The site on this HigA family antidote, an addiction module protein from Bacteroidota, poses a problem of mixed chemistry. Its helices and loops put hydrophobic side chains next to glutamates, lysines and bare backbone, so a nanobody has to cover the greasy parts without stranding polar groups away from water. All the structures and binding outcomes here are computational estimates, and none has been measured.

The target sequence is: MKRQMRNIHPGEILREEVIYANEISVTDAAEMLGISRQSLNKIIHEKSDITPEMSFRIAKVFGGTADIWANMQTKFNLQLAAEKTRELNLKPFDYKHSA

The starting nanobody, and the first parent sequence, is: EVQLVESGGGLVQPGGSLTLSCAASGFTSGPVFMAWYRQAPGKKRELVAGVFLRGFAFYMDSVKGRFTISRDNAKNSVYLQMNSLRAEDTAVYYCAAQQSGGFLEFYWGQGTLVTVSS

Co-folded model of the target and the binder:
């Protein structure tokens, strides 16, 4: 079976590499980040984005850098948008006629 | 005391390969996050690649597909396999690590010079 490249949401990494790997409860992790358990659950189950502010909180509390967390989210979102945009059948603007 | 010791730098021709190694010691528990940074003359230090405890790796765009980061948690070591090297990869490469259970500041090695030149 061929290995597939998949679009990885940073919430999976926060869940697996940080929270579960260090046996932290979701409740305790949410408290450390200063958010509700419900909000953290949405992030780690890929229902919400890691915002730029949350990227700084995660880096401060759990490690990595804010840029790393934010870039993972941006790459995830760009892959989704690319798929959606391909379905729209958009056509390039012809700059030759605009001059 | 925390120490990071890099090795593996050197002179290599364009298209060549090198493996950088970094051994970390003095951590009370294994480093949470390990990374390689580089700094070319006159440029800012930049993240090249990083790896989390369970092996999830990320790379800056310019090295993706050419460089591979990995770690050996039993040895508290991180490696950077650099393939298809280019002149723009010339820099001092620094190992970096963040300690778990303490301050999440980076600890830095002394650096190892990589020169890509014909």
């Amino acid at each position: 079976m061929k290995r597939q490249m998949r679009n990885i949401h940073p919430g999976e990494i926060l869940r697996e590499e940080v929270i579960y790997a260090n046996e932290i409860s979701v409740t305790d992790a949410a408290e450390m980040l200063g958010i509700s358990r419900q909000s953290l659950n949405k992030i780690i189950h890929e229902k919400s984005d890691i915002t730029p502010e949350m990227s700084f909180r995660i880096a401060k509390v759990f490690g990595g850098t804010a840029d790393i967390w934010a870039n993972m989210q941006t790459k995830f979102n760009l892959q989704l948008a690319a798929e959606k945009t391909r379905e729209l059948n958009l056509k390039p603007f012809d700059y030759k006629h605009s001059a | 005391e925390v120490q990071l010791v890099e090795s593996g730098g050197g002179l290599v021709q364009p298209g060549g390969s090198l493996t950088l190694s970094c051994a970390a010691s003095g951590f009370t528990s294994g480093p949470v996050f390990m990374a390689w940074y580089r700094q070319a003359p006159g440029k800012k230090r930049e993240l090249v690649a990083g790896v989390f405890l369970r092996g999830f790796a990320f790379y800056m765009d310019s090295v993706k597909g050419r460089f591979t980061i990995s770690r050996d948690n039993a040895k508290n070591s991180v490696y950077l396999q650099m393939n298809s090297l280019r002149a723009e990869d010339t820099a001092v490469y620094y190992c970096a690590a963040q300690q778990s259970g303490g301050f999440l500041e980076f600890y830095w090695g002394q650096g190892t010079l990589v020169t890509v030149s014909s």

Numbering runs sequentially along each chain and follows no antibody scheme.

The first candidate changes F to D at position 33, in CDR1, where the phenylalanine lies against the target's G64 and I68. The predicted effect is strongly negative, and no reliable binding arrangement emerges. Aspartate probably both leaves a gap and places a charge on a surface with nothing to offset it.

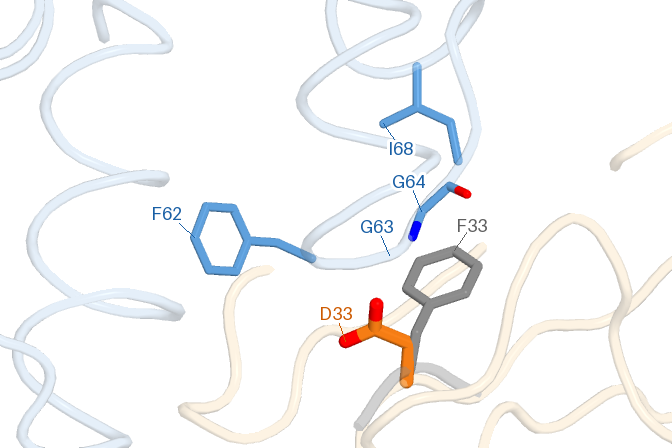
F to D at position 33 is overlaid on the parent pose near target G64 and I68, with the old side chain gray, the new one orange and target residues blue. Only one of the repeated predictions is pictured each time, with dashes for its possible hydrogen bonds; only those that persist from model to model count as bonds in the text.

Next come S to I at position 29 and L to I at position 53. S29, in CDR1, has no consistent partner, while L53, in CDR2, hydrogen bonds through its backbone to target E17. This is expected to be a much weaker binder, and its placement is uncertain. Isoleucine branches close to the main chain and might distort the CDR2 backbone, but the substitutions cannot be judged separately.

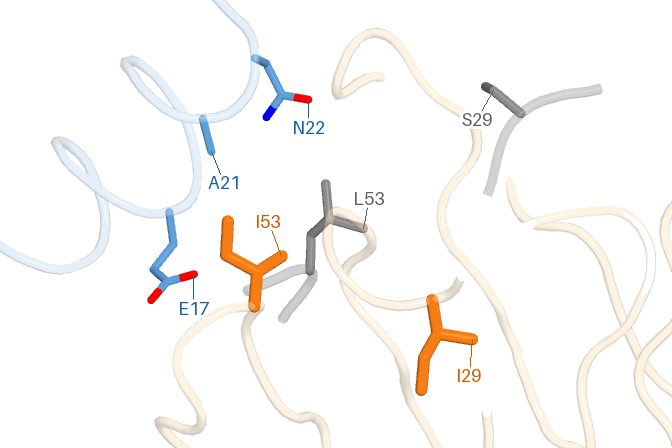
L to I at position 53 and S to I at position 29 are shown with target E17, A21 and N22.

Further along CDR2, F58 rests on target I68. With F to K at position 58, the predicted effect is large and negative. The complex is poorly defined, plausibly because a charged amine now sits where a nonpolar ring met the target.

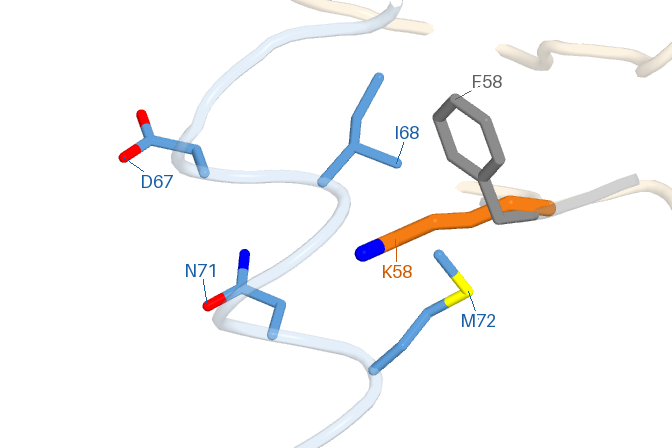
F to K at position 58 appears beside target D67, I68, N71 and M72.

Another candidate replaces the same ring over target I68 by changing F to R at position 58. It is expected to be a weaker binder than the parent sequence, though the loss is smaller than with lysine. Again there is no dependable pose. The flat guanidinium group may imitate a ring in part while still paying for its charge.

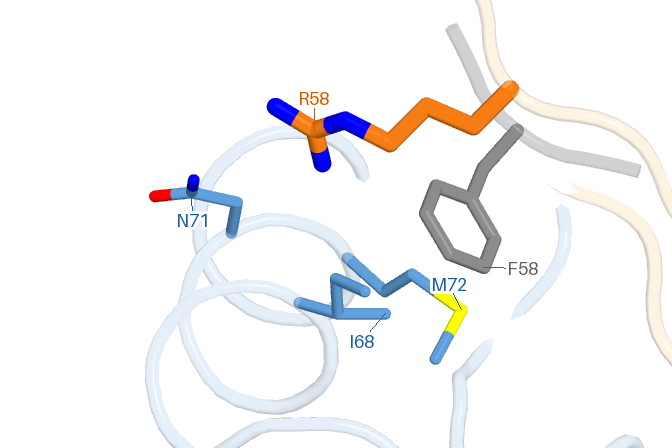
F to R at position 58 is drawn with target I68, N71 and M72.

F to L at position 52 is then paired with L to D at position 53. In CDR2, F52 nestles among target E17, G64, I68 and W69, and the L53 backbone bonds to that same glutamate. The predicted effect is strongly negative, with no convincing docked structure. Leucine may underfill the ring's space and aspartate may repel E17; either could account for the loss.

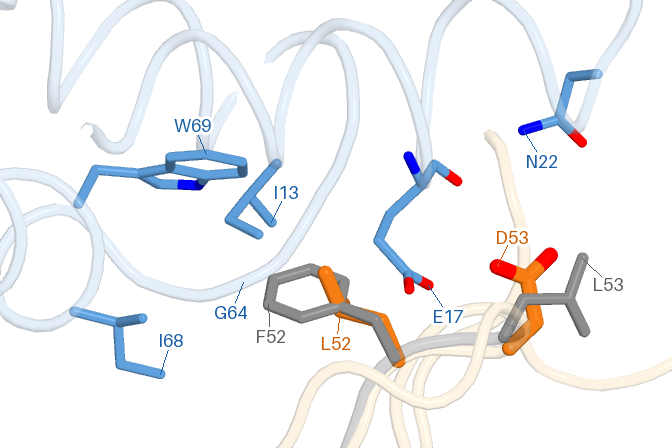
F to L at position 52 and L to D at position 53 are overlaid on the parent pose among target I13, E17, N22, G64, I68 and W69.

The following candidate combines F to P at position 33 with F to I at position 58. Both rings touch target I68, and F33 also covers G64. A much weaker binder is expected, and its orientation is unresolved. Proline removes a ring and constrains the backbone, which makes it a reasonable suspect, although isoleucine's share is unknown.

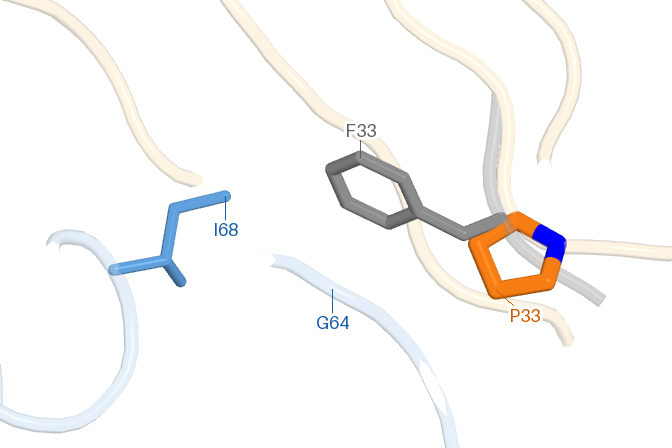
F to P at position 33 is overlaid on the parent pose by target G64 and I68.

F to V at position 58, made alone, puts a small branched side chain in place of the ring on target I68. The predicted effect is positive. Valine keeps that contact and also meets target M72, suggesting that a compact, uncharged group fits this helix face more comfortably. The parent sequence now carries V58.

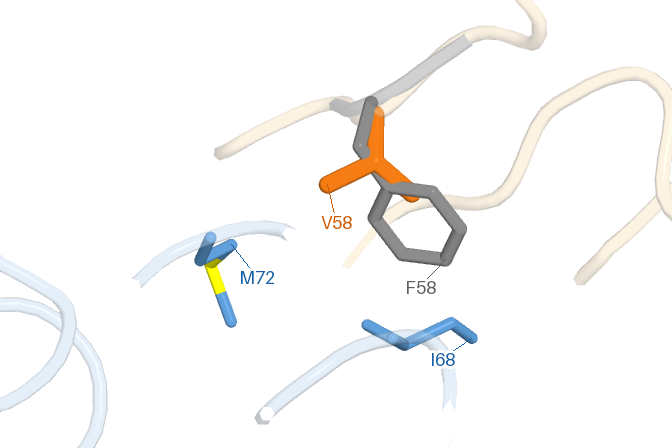
F to V at position 58 is shown against target I68 and M72.

On that background, V to L at position 58 accompanies L to K at position 104. The valine touches target I68 and M72, and L104, in CDR3, lies along target V61, F62 and G63. This candidate is expected to be a weaker binder. L58 retains only M72, and K104 finds no stable partner. Binder F103 picks up target K60, but binder L47 and F52 lose I68, and binder F56 lets go of M72. The longer leucine may wedge the surfaces apart, or lysine may give up useful packing.

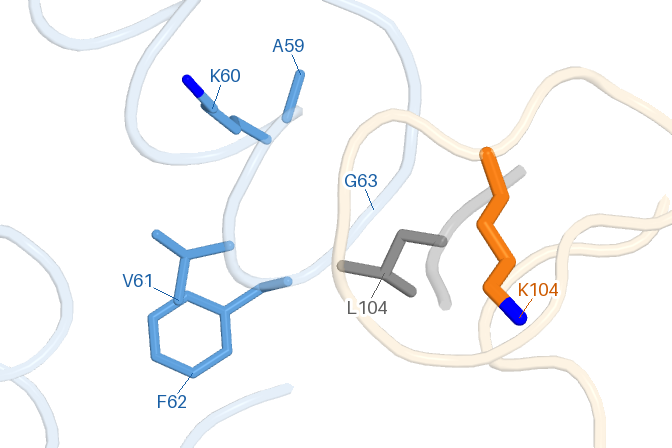
L to K at position 104 is shown beside the target stretch from A59 to G63.

In the parent sequence, still the V58 variant, F52 contacts target I13, E17, I68 and W69. Changing F to R at position 52 has a strongly negative predicted effect and leaves no trustworthy pose. Despite the nearby glutamate, this pocket is mostly hydrophobic and probably cannot compensate for stripping water from arginine.

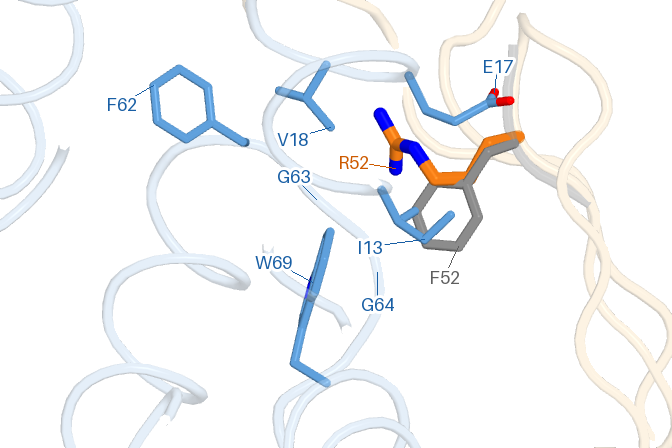
F to R at position 52 is overlaid on the parent pose near target I13, E17, V18 and W69.

F to R at position 56 comes together with Q to Y at position 98. The binder's F56, in CDR2, covers target I8, I13, E17 and M72 and bonds to E17 through its backbone. Q98, in CDR3, sits on target G63 and G64 and hydrogen bonds to the latter's main chain. The pair is expected to give a far weaker binder, which cannot be placed with confidence. Charge on a greasy patch and crowding at the glycine loop are both plausible causes.

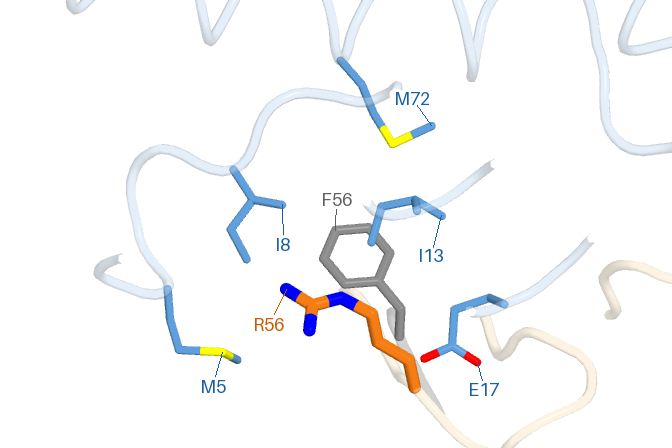
F to R at position 56 is drawn with target M5, I8, I13, E17 and M72.

Within CDR3, the next candidate makes S to I at position 100 and L to G at position 104. The serine has no lasting contact, whereas the leucine leans on target V61, F62 and G63. Here the predicted effect is positive. I100 reaches target N22 and F62, and G104 forms a backbone-to-backbone hydrogen bond with target K60. In CDR2, L53 now touches target A21 and the G55 backbone bonds to E17, while binder F56 and V58 lose touch with I8 and M72, respectively. Isoleucine may add buried surface while glycine lets the main chain approach, though neither is tested alone. Both substitutions join the parent sequence.

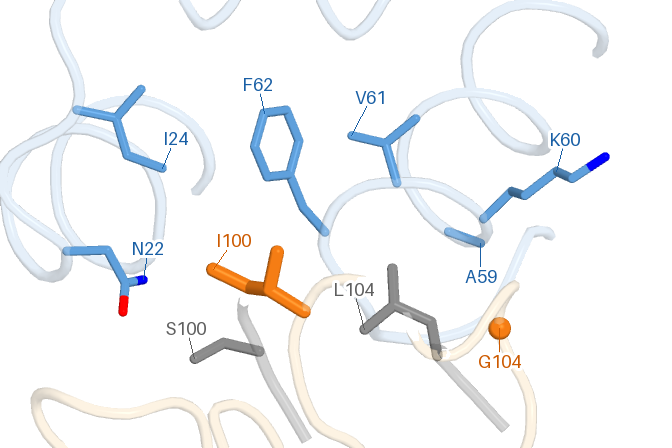
S to I at position 100 and L to G at position 104 are shown near target N22, I24, K60 and F62, with the old binder overlaid on the new pose.

F to V at position 56 shortens the binder side chain that now spans target I13, E17 and M72. A much weaker binder is expected, with no well-defined complex. Since valine is also nonpolar, the position seems to need the reach or flat face of the ring.

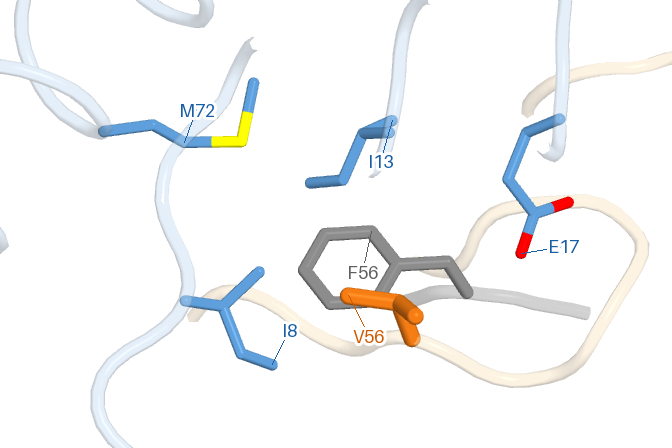
F to V at position 56 appears with target I8, I13, E17 and M72.

Back in CDR3, F to G at position 103 removes a ring that only grazes target K60. The predicted effect is positive. Glycine hardly touches K60 either, so the contacts do not explain the gain; added loop freedom is one possibility. G103 is carried forward.

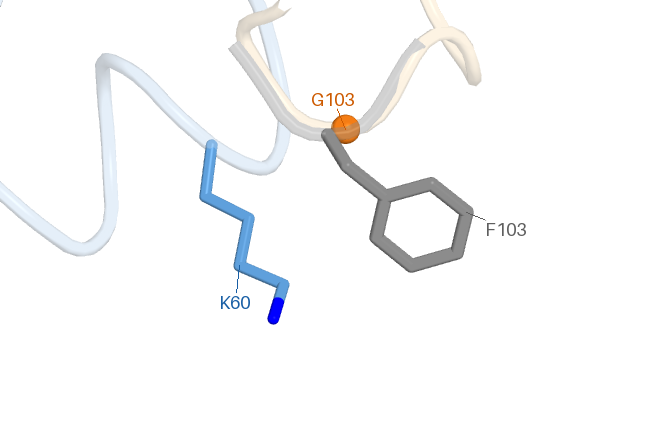
F to G at position 103 is shown next to target K60.

In this parent sequence I100 rests against target N22, and a candidate changes I to F at position 100. The predicted effect is essentially neutral. The ring extends to target I24 and F62 as well as N22, but the wider footprint apparently brings no net benefit, and isoleucine stays.

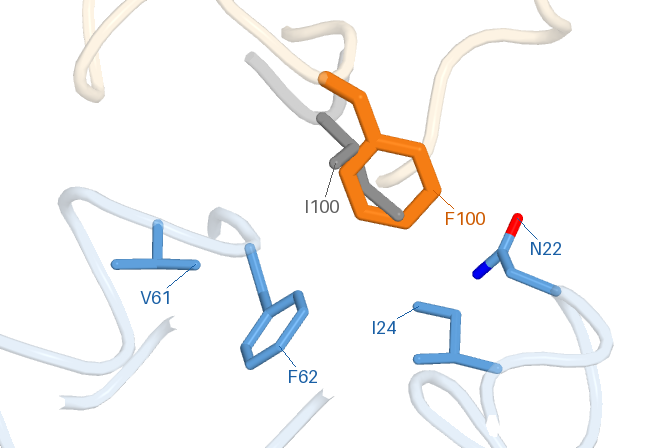
I to F at position 100 is drawn with target N22, I24, V61 and F62.

G to Y at position 104 adds a ring to the residue whose backbone pairs with that of target K60. The result is expected to be a weaker binder. Tyrosine lies against the target's own F56, A59 and K60 and hydrogen bonds to the backbone of target F56, but the main-chain link to K60 is gone. Its bulk probably holds the loop away.

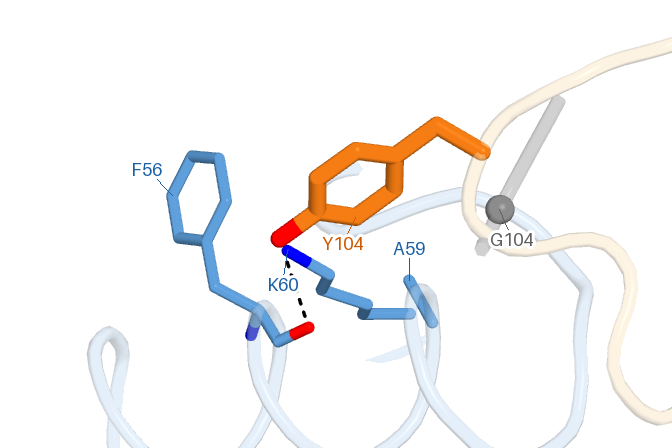
G to Y at position 104 is shown beside the target's F56, A59 and K60.

Another pairing is F to H at position 33 with F to K at position 52. F33 still covers target G64 and I68, and F52 is surrounded by target I13, E17, V18, I68 and W69. The predicted effect is strongly negative, and no credible pose remains. Both substitutions bring polarity into a largely nonpolar region, which is the likely trouble.

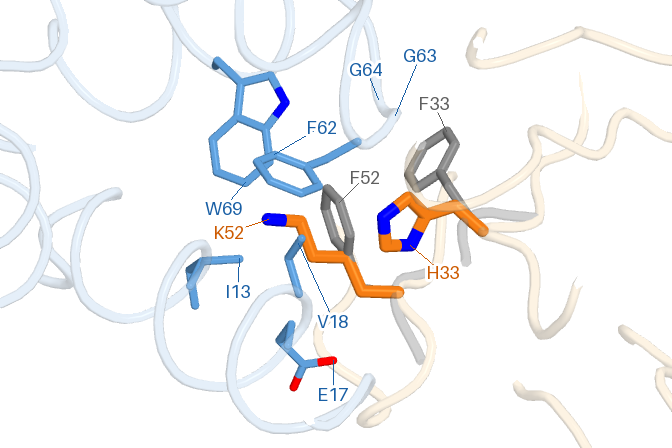
F to H at position 33 and F to K at position 52 are overlaid on the parent pose near target I13, E17, V18, G64 and W69.

F to S at position 33 is combined with R to I at position 54. The first removes the ring over target G64 and I68. The second replaces a CDR2 arginine that makes a salt bridge with target E16, hydrogen bonds to its backbone, touches E17 and A21, and offers its own backbone to E17. This candidate is expected to be a far weaker binder, and its docking is unreliable. Lost packing, lost charge pairing or both could be responsible.

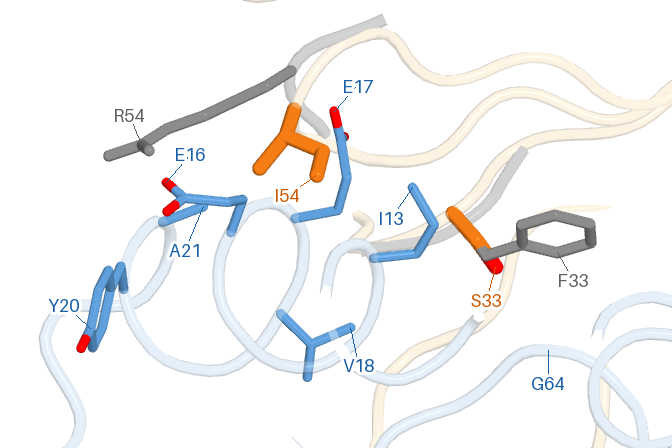
F to S at position 33 and R to I at position 54 are overlaid on the parent pose with target E16, E17, Y20, A21 and G64.

The best-ranked design of the series carries V58, I100, G103 and G104. Its interface is confidently predicted, and it is expected to be a much stronger binder than the starting nanobody.

Its sequence is: EVQLVESGGGLVQPGGSLTLSCAASGFTSGPVFMAWYRQAPGKKRELVAGVFLRGFAVYMDSVKGRFTISRDNAKNSVYLQMNSLRAEDTAVYYCAAQQIGGGGEFYWGQGTLVTVSS

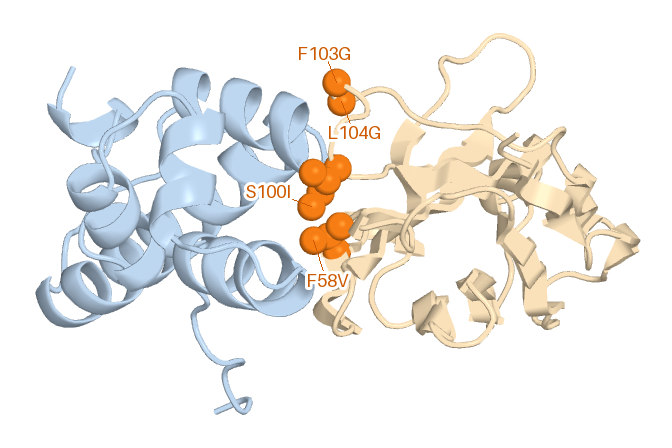
The whole final complex shows the target in pale blue and the binder in pale orange, with side chains that differ from the start as orange spheres.

Against this target, the predictions favor an aromatic core: binder F33 over target G64 and I68, F52 in the pocket lined by I13, V18, I68 and W69, and F56 across I8, I13 and M72. Every candidate that replaces one of these rings fares much worse, although only positions 52 and 56 and the aspartate at 33 are tested singly. Beside them, position 58 does best with compact, nonpolar valine and poorly with a positive charge.

The favored models also satisfy the polar groups around that core. The binder backbone from 53 to 56 engages target E17, R54 pairs with target E16, and Q98 bonds to the target's G64 backbone, though the separate worth of these contacts is untested. In CDR3, the predictions favor isoleucine or phenylalanine at 100, near target N22, and glycines at 103 and 104, with the main chain meeting target K60. They argue against charge in the hydrophobic core, smaller replacements for its central rings, and bulk at 104, even when that bulk makes new contacts.